Student: The target is stage V sporulation protein G from Nitrospina sp., with this sequence: MEITAIKIFPFEPGGLQKNLKAYAEITVDDALILKGIKIFEKENGGIFITYPAIQGKDQTFHDIVIPTNPNIKKQIRDAIVEVYKKTRK

The starting design is a 91-residue minibinder: MKKKKKSLDERIDDVFEEKLDELAEALRNVSSLSEAKEIFRNVLSKLLSYLREQGAEEYLEDFGVMFFIFFQDKRGGMSEEDFKKILKEVQ

Modelled complex:
Amino acid sequence: MEITAIKIFPFEPGGLQKNLKAYAEITVDDALILKGIKIFEKENGGIFITYPAIQGKDQTFHDIVIPTNPNIKKQIRDAIVEVYKKTRK
Amino acid sequence: MKKKKKSLDERIDDVFEEKLDELAEALRNVSSLSEAKEIFRNVLSKLLSYLREQGAEEYLEDFGVMFFIFFQDKRGGMSEEDFKKILKEVQ
């Protein structure tokens, strides 16, 4: 699996949740665009992401993008973090 | 010179990600909010214990809030009051 594009959409600082910094979109194998990835920044400067989800009938959220193994999860996170850090400068 | 391989912040971030994974996995098969909150408490306790062991007590509240944000993004349903109570109990 190859991430062939990454777009970062910064979130406005005046939002309700100050720790949500940006949305991301990734293109996989020049074939699929995954949208709705959220980028959060912790107080120590560390970054974590969440995947897009939909709300089920039971009022809980269910991810619609799920990395199937640790290597893929790390690949997606590291790629997004690298681009995000370059963009926010 | 034991910290040459990874900085403290890098180690803390790695453990944070591990605990997010643990929480997400445990929540997959849980339907009740009561069970979900107990899982949240247990995993958060492990994270905060690690932070205390590393002398990173300044981040306990912030990492707790990030854990709550993640829980709400993955499942939802926990009140801020319940979160604050849990956070106080596990510190």
């Amino acid at each position: 699996m190859e991430i062939t594009a990454i777009k970062i959409f910064p979130f406005e600082p005046g939002g309700l949740q100050k720790n949500l910094k940006a949305y991301a979109e990734i293109t996989v194998d020049d074939a699929l665009i995954l949208k709705g990835i959220k980028i959060f920044e912790k107080e120590n400067g560390g970054i974590f992401i969440t995947y897009p989800a939909i709300q089920g009938k039971d009022q809980t959220f269910h991810d619609i993008v799920i990395p199937t193994n640790p290597n893929i999860k790390k690949q997606i996170r590291d790629a997004i973090v690298e681009v995000y850090k370059k963009t926010r400068k | 010179m034991k910290k040459k391989k990874k900085s403290l912040d890098e180690r803390i971030d790695d453990v944070f990600e591990e605990k997010l994974d643990e929480l997400a996995e445990a929540l997959r098969n849980v339907s009740s909010l009561s069970e979900a909150k107990e899982i949240f408490r247990n995993v958060l306790s492990k994270l905060l214990s690690y932070l205390r062991e590393q002398g990173a007590e300044e981040y306990l509240e912030d990492f707790g809030v990030m854990f709550f944000i993640f829980f709400q993004d993955k499942r939802g349903g926990m009140s801020e009051e319940d979160f604050k109570k849990i956070l106080k109990e596990v510190q």

How does it sit?

Tutor: All structures and binding effects here are computed, not measured. The binder's first and third helices lie against the target's strands. Binder Phe16, Leu20, Met66 and Phe70 gather around target Phe48, while binder Asp13, Asp21 and Asp73 pair with target Lys42, Lys73 and Lys38, respectively.

Student: Assume we edit the binder's Phe63 to Arg, Gln72 to Tyr and Gly76 to Pro. Is binding predicted to drop?

Tutor: No, it's predicted to rise sharply. In the third helix, Phe63 lay against target Lys42 and Asn44, whereas Arg63 meets target Gly45. The pose shifts, and binder Asp62 replaces Asp13 as the partner of those first two residues. Pro76 rests on target Phe61, which glycine only grazed, and may stiffen its loop. Tyr72 makes no lasting contact. No edit can take sole credit, and all three enter the parent sequence, the best design so far.

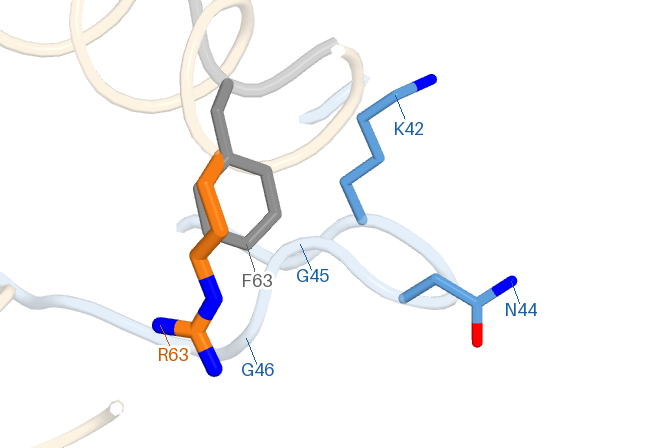
Phe63 to Arg near target Lys42, Asn44 and Gly45, with the old side chain gray, the new one orange and target residues blue. Dashes in these pictures mark polar contacts in a single prediction; some don't hold up in repeat predictions, and the text doesn't count them.

Student: Does a variant with Asp14 to Asn, Phe16 to Trp, Asp21 to Asn and Arg28 to Ala outperform the parent sequence?

Tutor: No, it's predicted to underperform badly, with no reliable placement on the target. Among these first-helix edits, tryptophan may crowd target Phe48, and Asn21 lacks the charge that paired with target Lys73. Asp14 and Arg28 had little contact to lose.

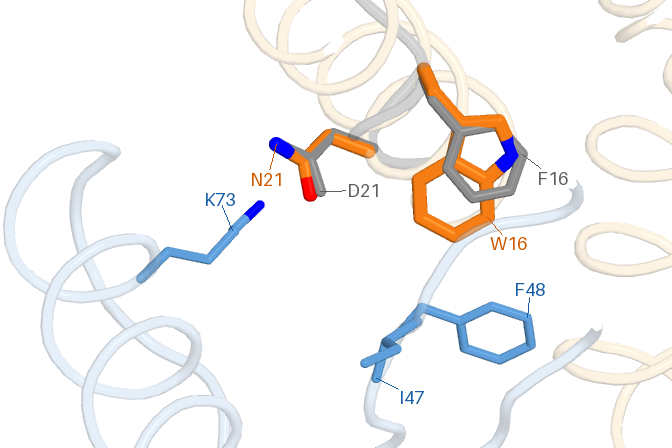
Asp21 to Asn and Phe16 to Trp, overlaid on the parent pose near target Lys73 and Phe48.

Student: Is Tyr59 to Trp, Met66 to Leu, Lys74 to Asn and Pro76 to Val an upgrade or a downgrade?

Tutor: A large predicted downgrade, with no trustworthy pose. Flexible Met66 fits among target Phe40, Glu41, Lys42, Gly45 and Phe48, where branched leucine may not. Asn74 cannot keep the salt bridge to target Asp63. The other edits alter contacts with target Asn44 and Phe61, so blame is unclear.

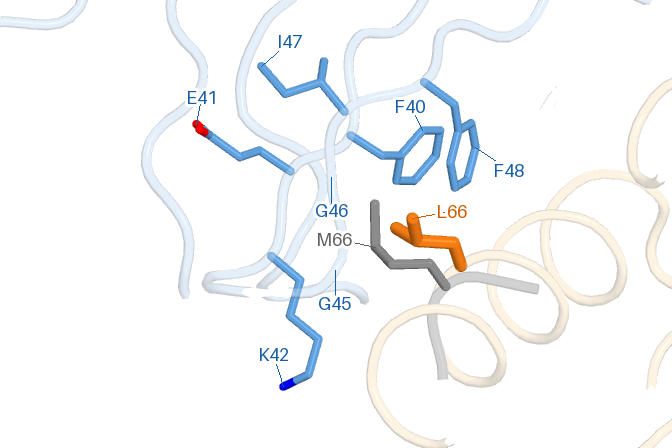
Met66 to Leu, overlaid on the parent pose near target Phe40, Lys42 and Phe48.

Student: Does the Ile69 to Asn variant retain less affinity than the parent sequence?

Tutor: Yes, it's predicted to retain far less, and its placement becomes uncertain. From the third helix, Ile69 touches target Gln17, Asn19, Phe40 and Phe48. A polar amide probably covers those two aromatic rings poorly.

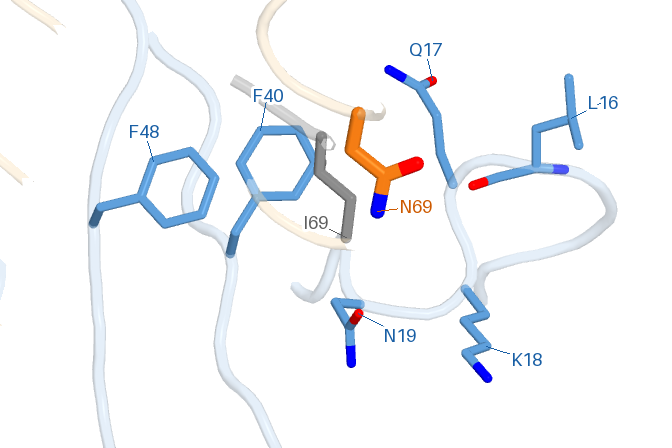
Ile69 to Asn beside target Gln17, Asn19, Phe40 and Phe48.

Student: How do Asp62 to Ile, Arg63 to Trp and Ile69 to Met together change affinity?

Tutor: The prediction is a steep fall, without a dependable pose. Ile62 cannot form the salt bridge to target Lys42, Trp63 brings a bulky ring near target Gly45, and Met69 reshapes the contact with the target's phenylalanines. Any could be responsible.

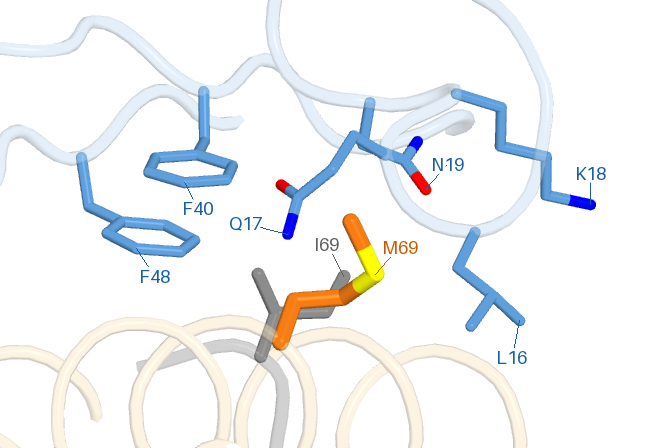
Ile69 to Met beside target Asn19, Phe40 and Phe48.

Student: Does Ile69 to Arg represent an improvement in binding?

Tutor: No, a large predicted regression, again with no convincing pose. Arginine puts a long, charged side chain by target Phe40 and Phe48, near target Lys38. Together with the asparagine result, this suggests the site prefers a compact hydrophobic group.

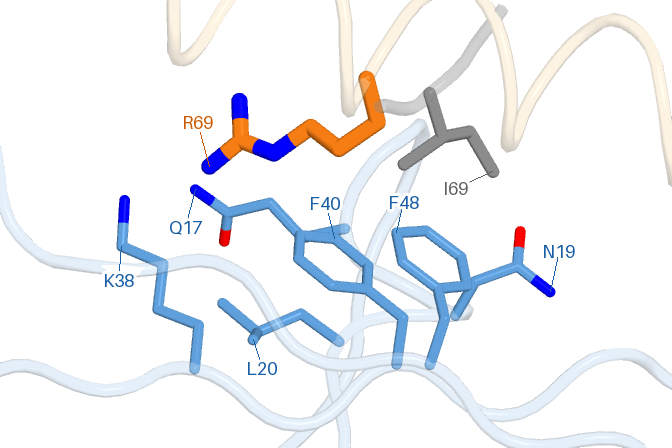
Ile69 to Arg near target Lys38, Phe40 and Phe48.

Student: Assume Glu17 to Asp, Ser31 to Pro, Arg63 to Glu and Lys74 to Ala are introduced. Is binding predicted to drop?

Tutor: Yes, steeply. The shorter Asp17 loses the salt bridge to target Arg77. Ala74 gives up a salt bridge to target Asp63 and a backbone hydrogen bond to target Phe61, while Pro31 only brushes the target. Glu63 gains a salt bridge to target Lys42, but the pose shifts and binder Asp62 loses its own. One new charge pair need not make a better interface.

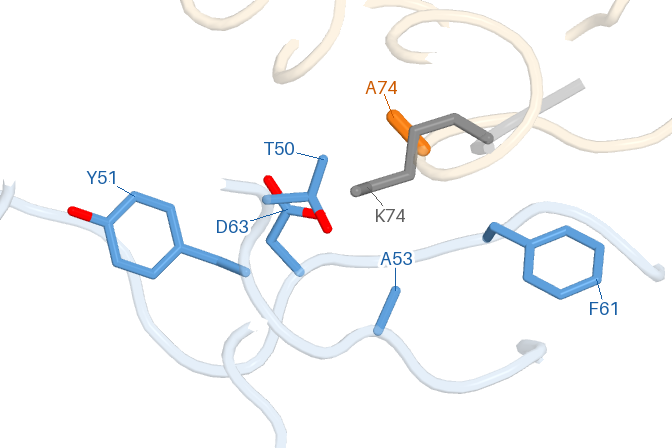
Lys74 to Ala near target Ala53, Phe61 and Asp63.

Student: Does the Asp73 to Thr variant outperform the parent sequence?

Tutor: Yes, it's predicted to, and it becomes the parent sequence. Threonine, late in the third helix, still lies against target Phe40 and Thr50, but drops the salt bridge to target Lys38 and the hydrogen bond to target Thr50. Binder Lys74 also loses some packing. The contacts don't explain the gain, though a neutral side chain may be easier to bury beside an aromatic ring.

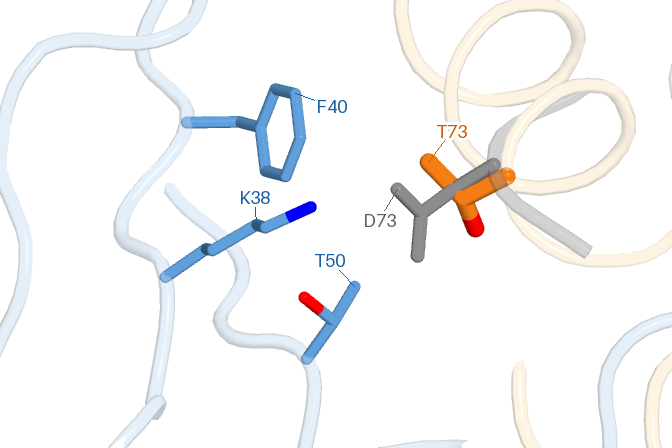
Asp73 to Thr beside target Lys38, Phe40 and Thr50.

Student: Is Asp14 to Lys, Leu20 to Val, Arg63 to Phe and Phe70 to Gln an upgrade or a downgrade?

Tutor: A large predicted downgrade. Lys14 breaks a salt bridge that Asp14 now makes with target Lys74. Val20 no longer reaches target Phe48, and Gln70 keeps that contact but loses target Thr50. Phe63 returns to target Lys42 and Asn44, and the pose shifts, costing binder Asp62 its salt bridge. Thinner hydrophobic cover and lost charge pairs may both contribute.

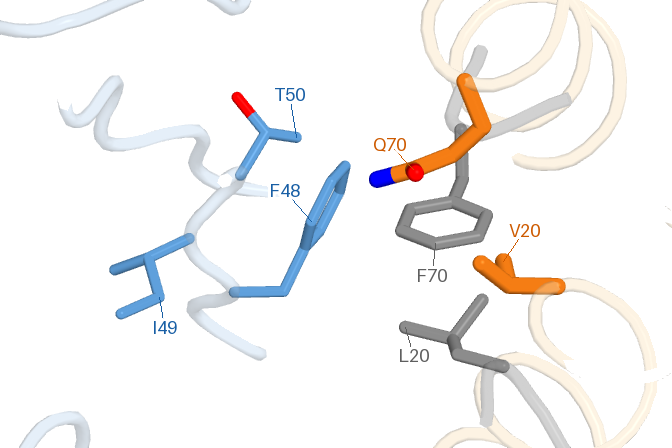
Phe70 to Gln and Leu20 to Val near target Phe48 and Thr50.

Student: Does the Arg75 to Phe variant retain less affinity?

Tutor: Yes, far less is predicted. Both side chains reach target Thr60 from the loop after the third helix, and the only loss is binder Thr73's contact with target Thr50. That hardly explains so large a fall; perhaps this polar edge suits an aromatic ring poorly.

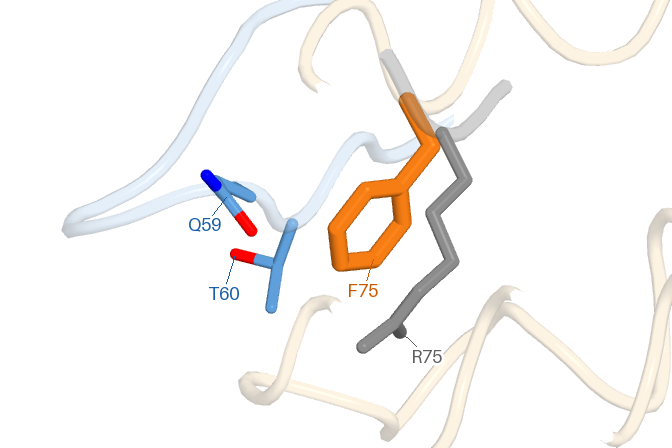
Arg75 to Phe beside target Gln59 and Thr60.

Student: How does Ser31 to Ala change affinity?

Tutor: It's predicted to stay about level, so the parent sequence keeps serine. This loop residue only skims target Asp58, and alanine makes no persistent contact, so little seems at stake.

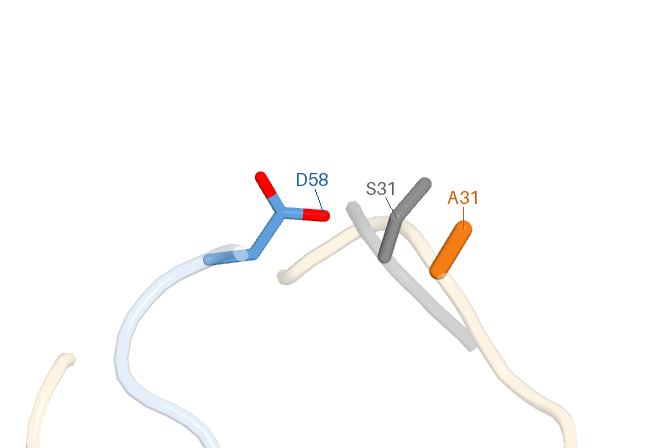
Ser31 to Ala near target Asp58.

Student: Do Asp14 to Glu, Glu17 to Lys and Val65 to Ala together represent an improvement?

Tutor: No, a severe predicted regression, leaving the pose unresolved. Lys17 puts a positive charge where glutamate paired with target Arg77, so repulsion is plausible. But Glu14 also lengthens the partner of target Lys74, and Ala65 trims a side chain touching target Lys42.

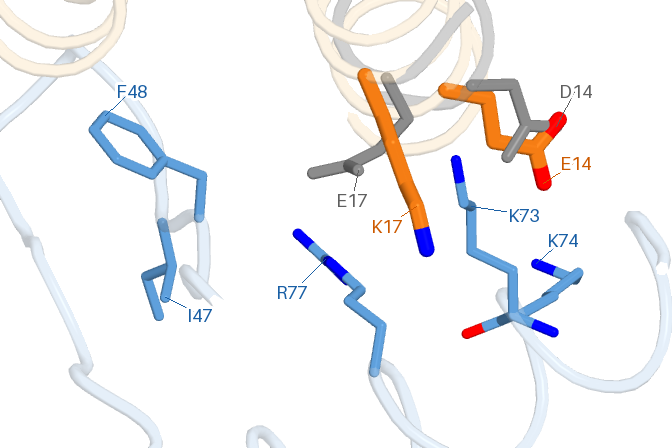
Glu17 to Lys and Asp14 to Glu, overlaid on the parent pose near target Lys74 and Arg77.

Student: Assume Ser31 to Asn, Met66 to Leu, Phe70 to Leu and Thr73 to Trp are introduced. Is binding predicted to drop?

Tutor: Yes, heavily, and no credible pose emerges. Position 31 is peripheral, but both leucines reshape the packing on target Phe48, and tryptophan may overfill the space by target Phe40 and Thr50. Both variants containing Leu66 fare badly, though neither isolates it.

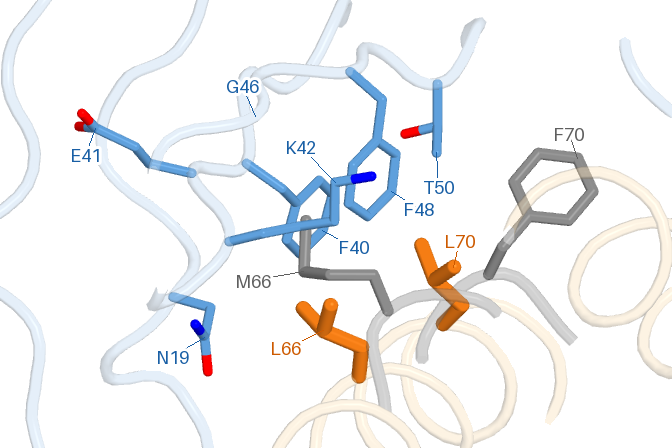
Met66 to Leu and Phe70 to Leu near target Phe40, Phe48 and Thr50.

Student: Does the Phe16 to Leu variant outperform the parent sequence?

Tutor: No, it's predicted to fall far short, with no settled placement. Phe16 meets target Phe48, and leucine is hydrophobic too, but smaller and not flat. Since the variant containing Trp16 also fares badly, phenylalanine's size and shape probably matter.

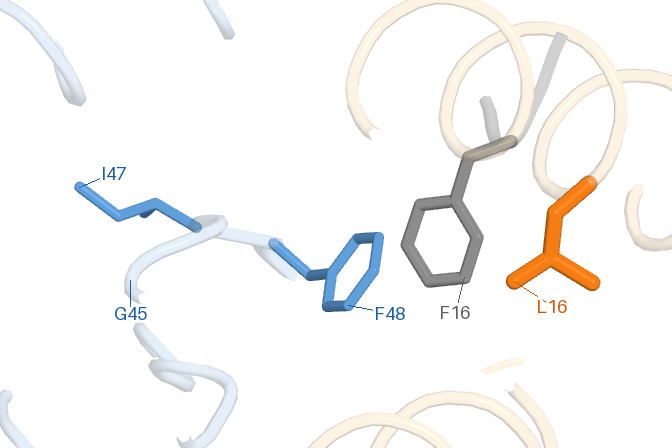
Phe16 to Leu near target Gly45, Ile47 and Phe48.

Student: Is Lys3 to Asn, Leu27 to Ile, Val30 to Ala and Ile39 to Ala an upgrade or a downgrade?

Tutor: A predicted upgrade, and all four join the parent sequence. None of the old residues touches the target consistently. Afterwards Ile27, in the first helix, just grazes target Thr60, while binder Arg75 loosens its contact there. The contacts don't account for the gain, which might come from the binder's own packing.

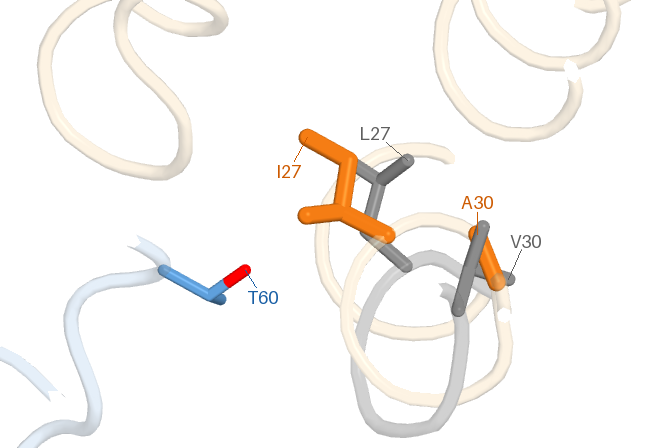
Leu27 to Ile and Val30 to Ala, shown with target Thr60.

Student: Does a variant with Glu17 to Ala, Asp62 to Leu, Ile69 to Leu and Arg75 to Gln retain less affinity?

Tutor: Yes, much less is predicted, and the pose is in doubt. The first two edits remove the acids paired with target Arg77 and Lys42, while the last changes a now marginal contact. With so much altered, we can't tell whether Leu69 alone would suit the target's phenylalanines.

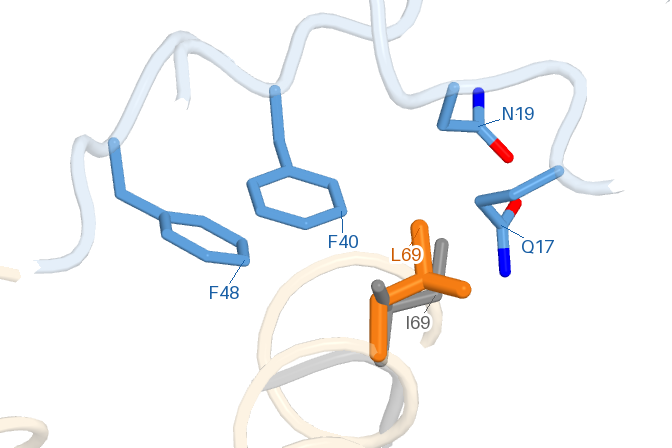
Ile69 to Leu, overlaid on the parent pose near target Asn19, Phe40 and Phe48.

Student: How does Pro76 to Leu change affinity?

Tutor: It's expected to lower it greatly, with no firm pose. Proline lies against target Phe61 and restricts the binder's backbone. Leucine keeps the hydrophobicity but not the ring, so shape or loop rigidity may be what counts.

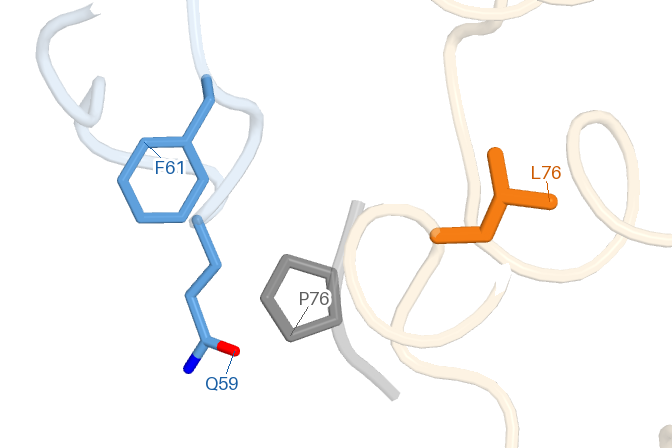
Pro76 to Leu, overlaid on the parent pose near target Gln59 and Phe61.

Student: Which design is best overall?

Tutor: The one carrying Lys3 to Asn, Leu27 to Ile, Val30 to Ala, Ile39 to Ala, Phe63 to Arg, Gln72 to Tyr, Asp73 to Thr and Gly76 to Pro. Its modelled interface is confident, and it's predicted to bind far better than the start. Its sequence is: MKNKKKSLDERIDDVFEEKLDELAEAIRNASSLSEAKEAFRNVLSKLLSYLREQGAEEYLEDRGVMFFIFFYTKRPGMSEEDFKKILKEVQ

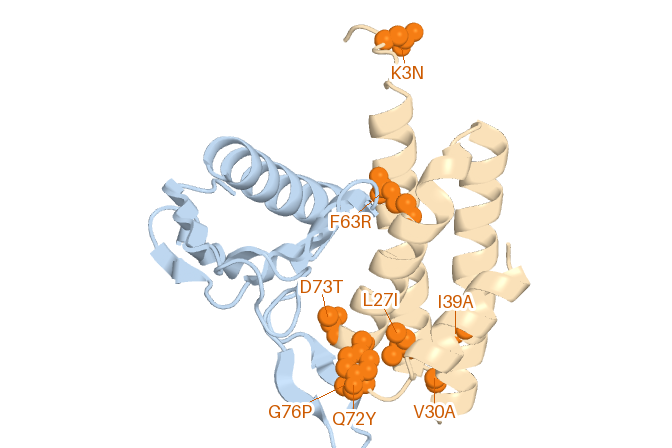
The final complex, with the target pale blue, the binder pale orange and side chains that differ from the start as orange spheres.

Student: So what does this target want from a binder?

Tutor: The predictions favor closely fitted hydrophobic cover over target Phe48, from binder Phe16, Leu20, Met66, Ile69 and Phe70, with neutral Thr73 by target Phe40 and Thr50. Around that core, they favor binder acids at 14, 17, 21 and 62, facing target Lys74, Arg77, Lys73 and Lys42, respectively. Binder Arg63 sits by target Gly45, binder Lys74 pairs with target Asp63, and binder Pro76 rests on target Phe61.

Single edits give the clearest evidence, supporting Phe16, Ile69, Thr73, Arg75 and Pro76; the other preferences rest on combined edits and contacts. The predictions argue against polar or charged residues at binder position 69, phenylalanine at 75, removing the surrounding acids, and treating leucine as a harmless substitute at 16 or 76.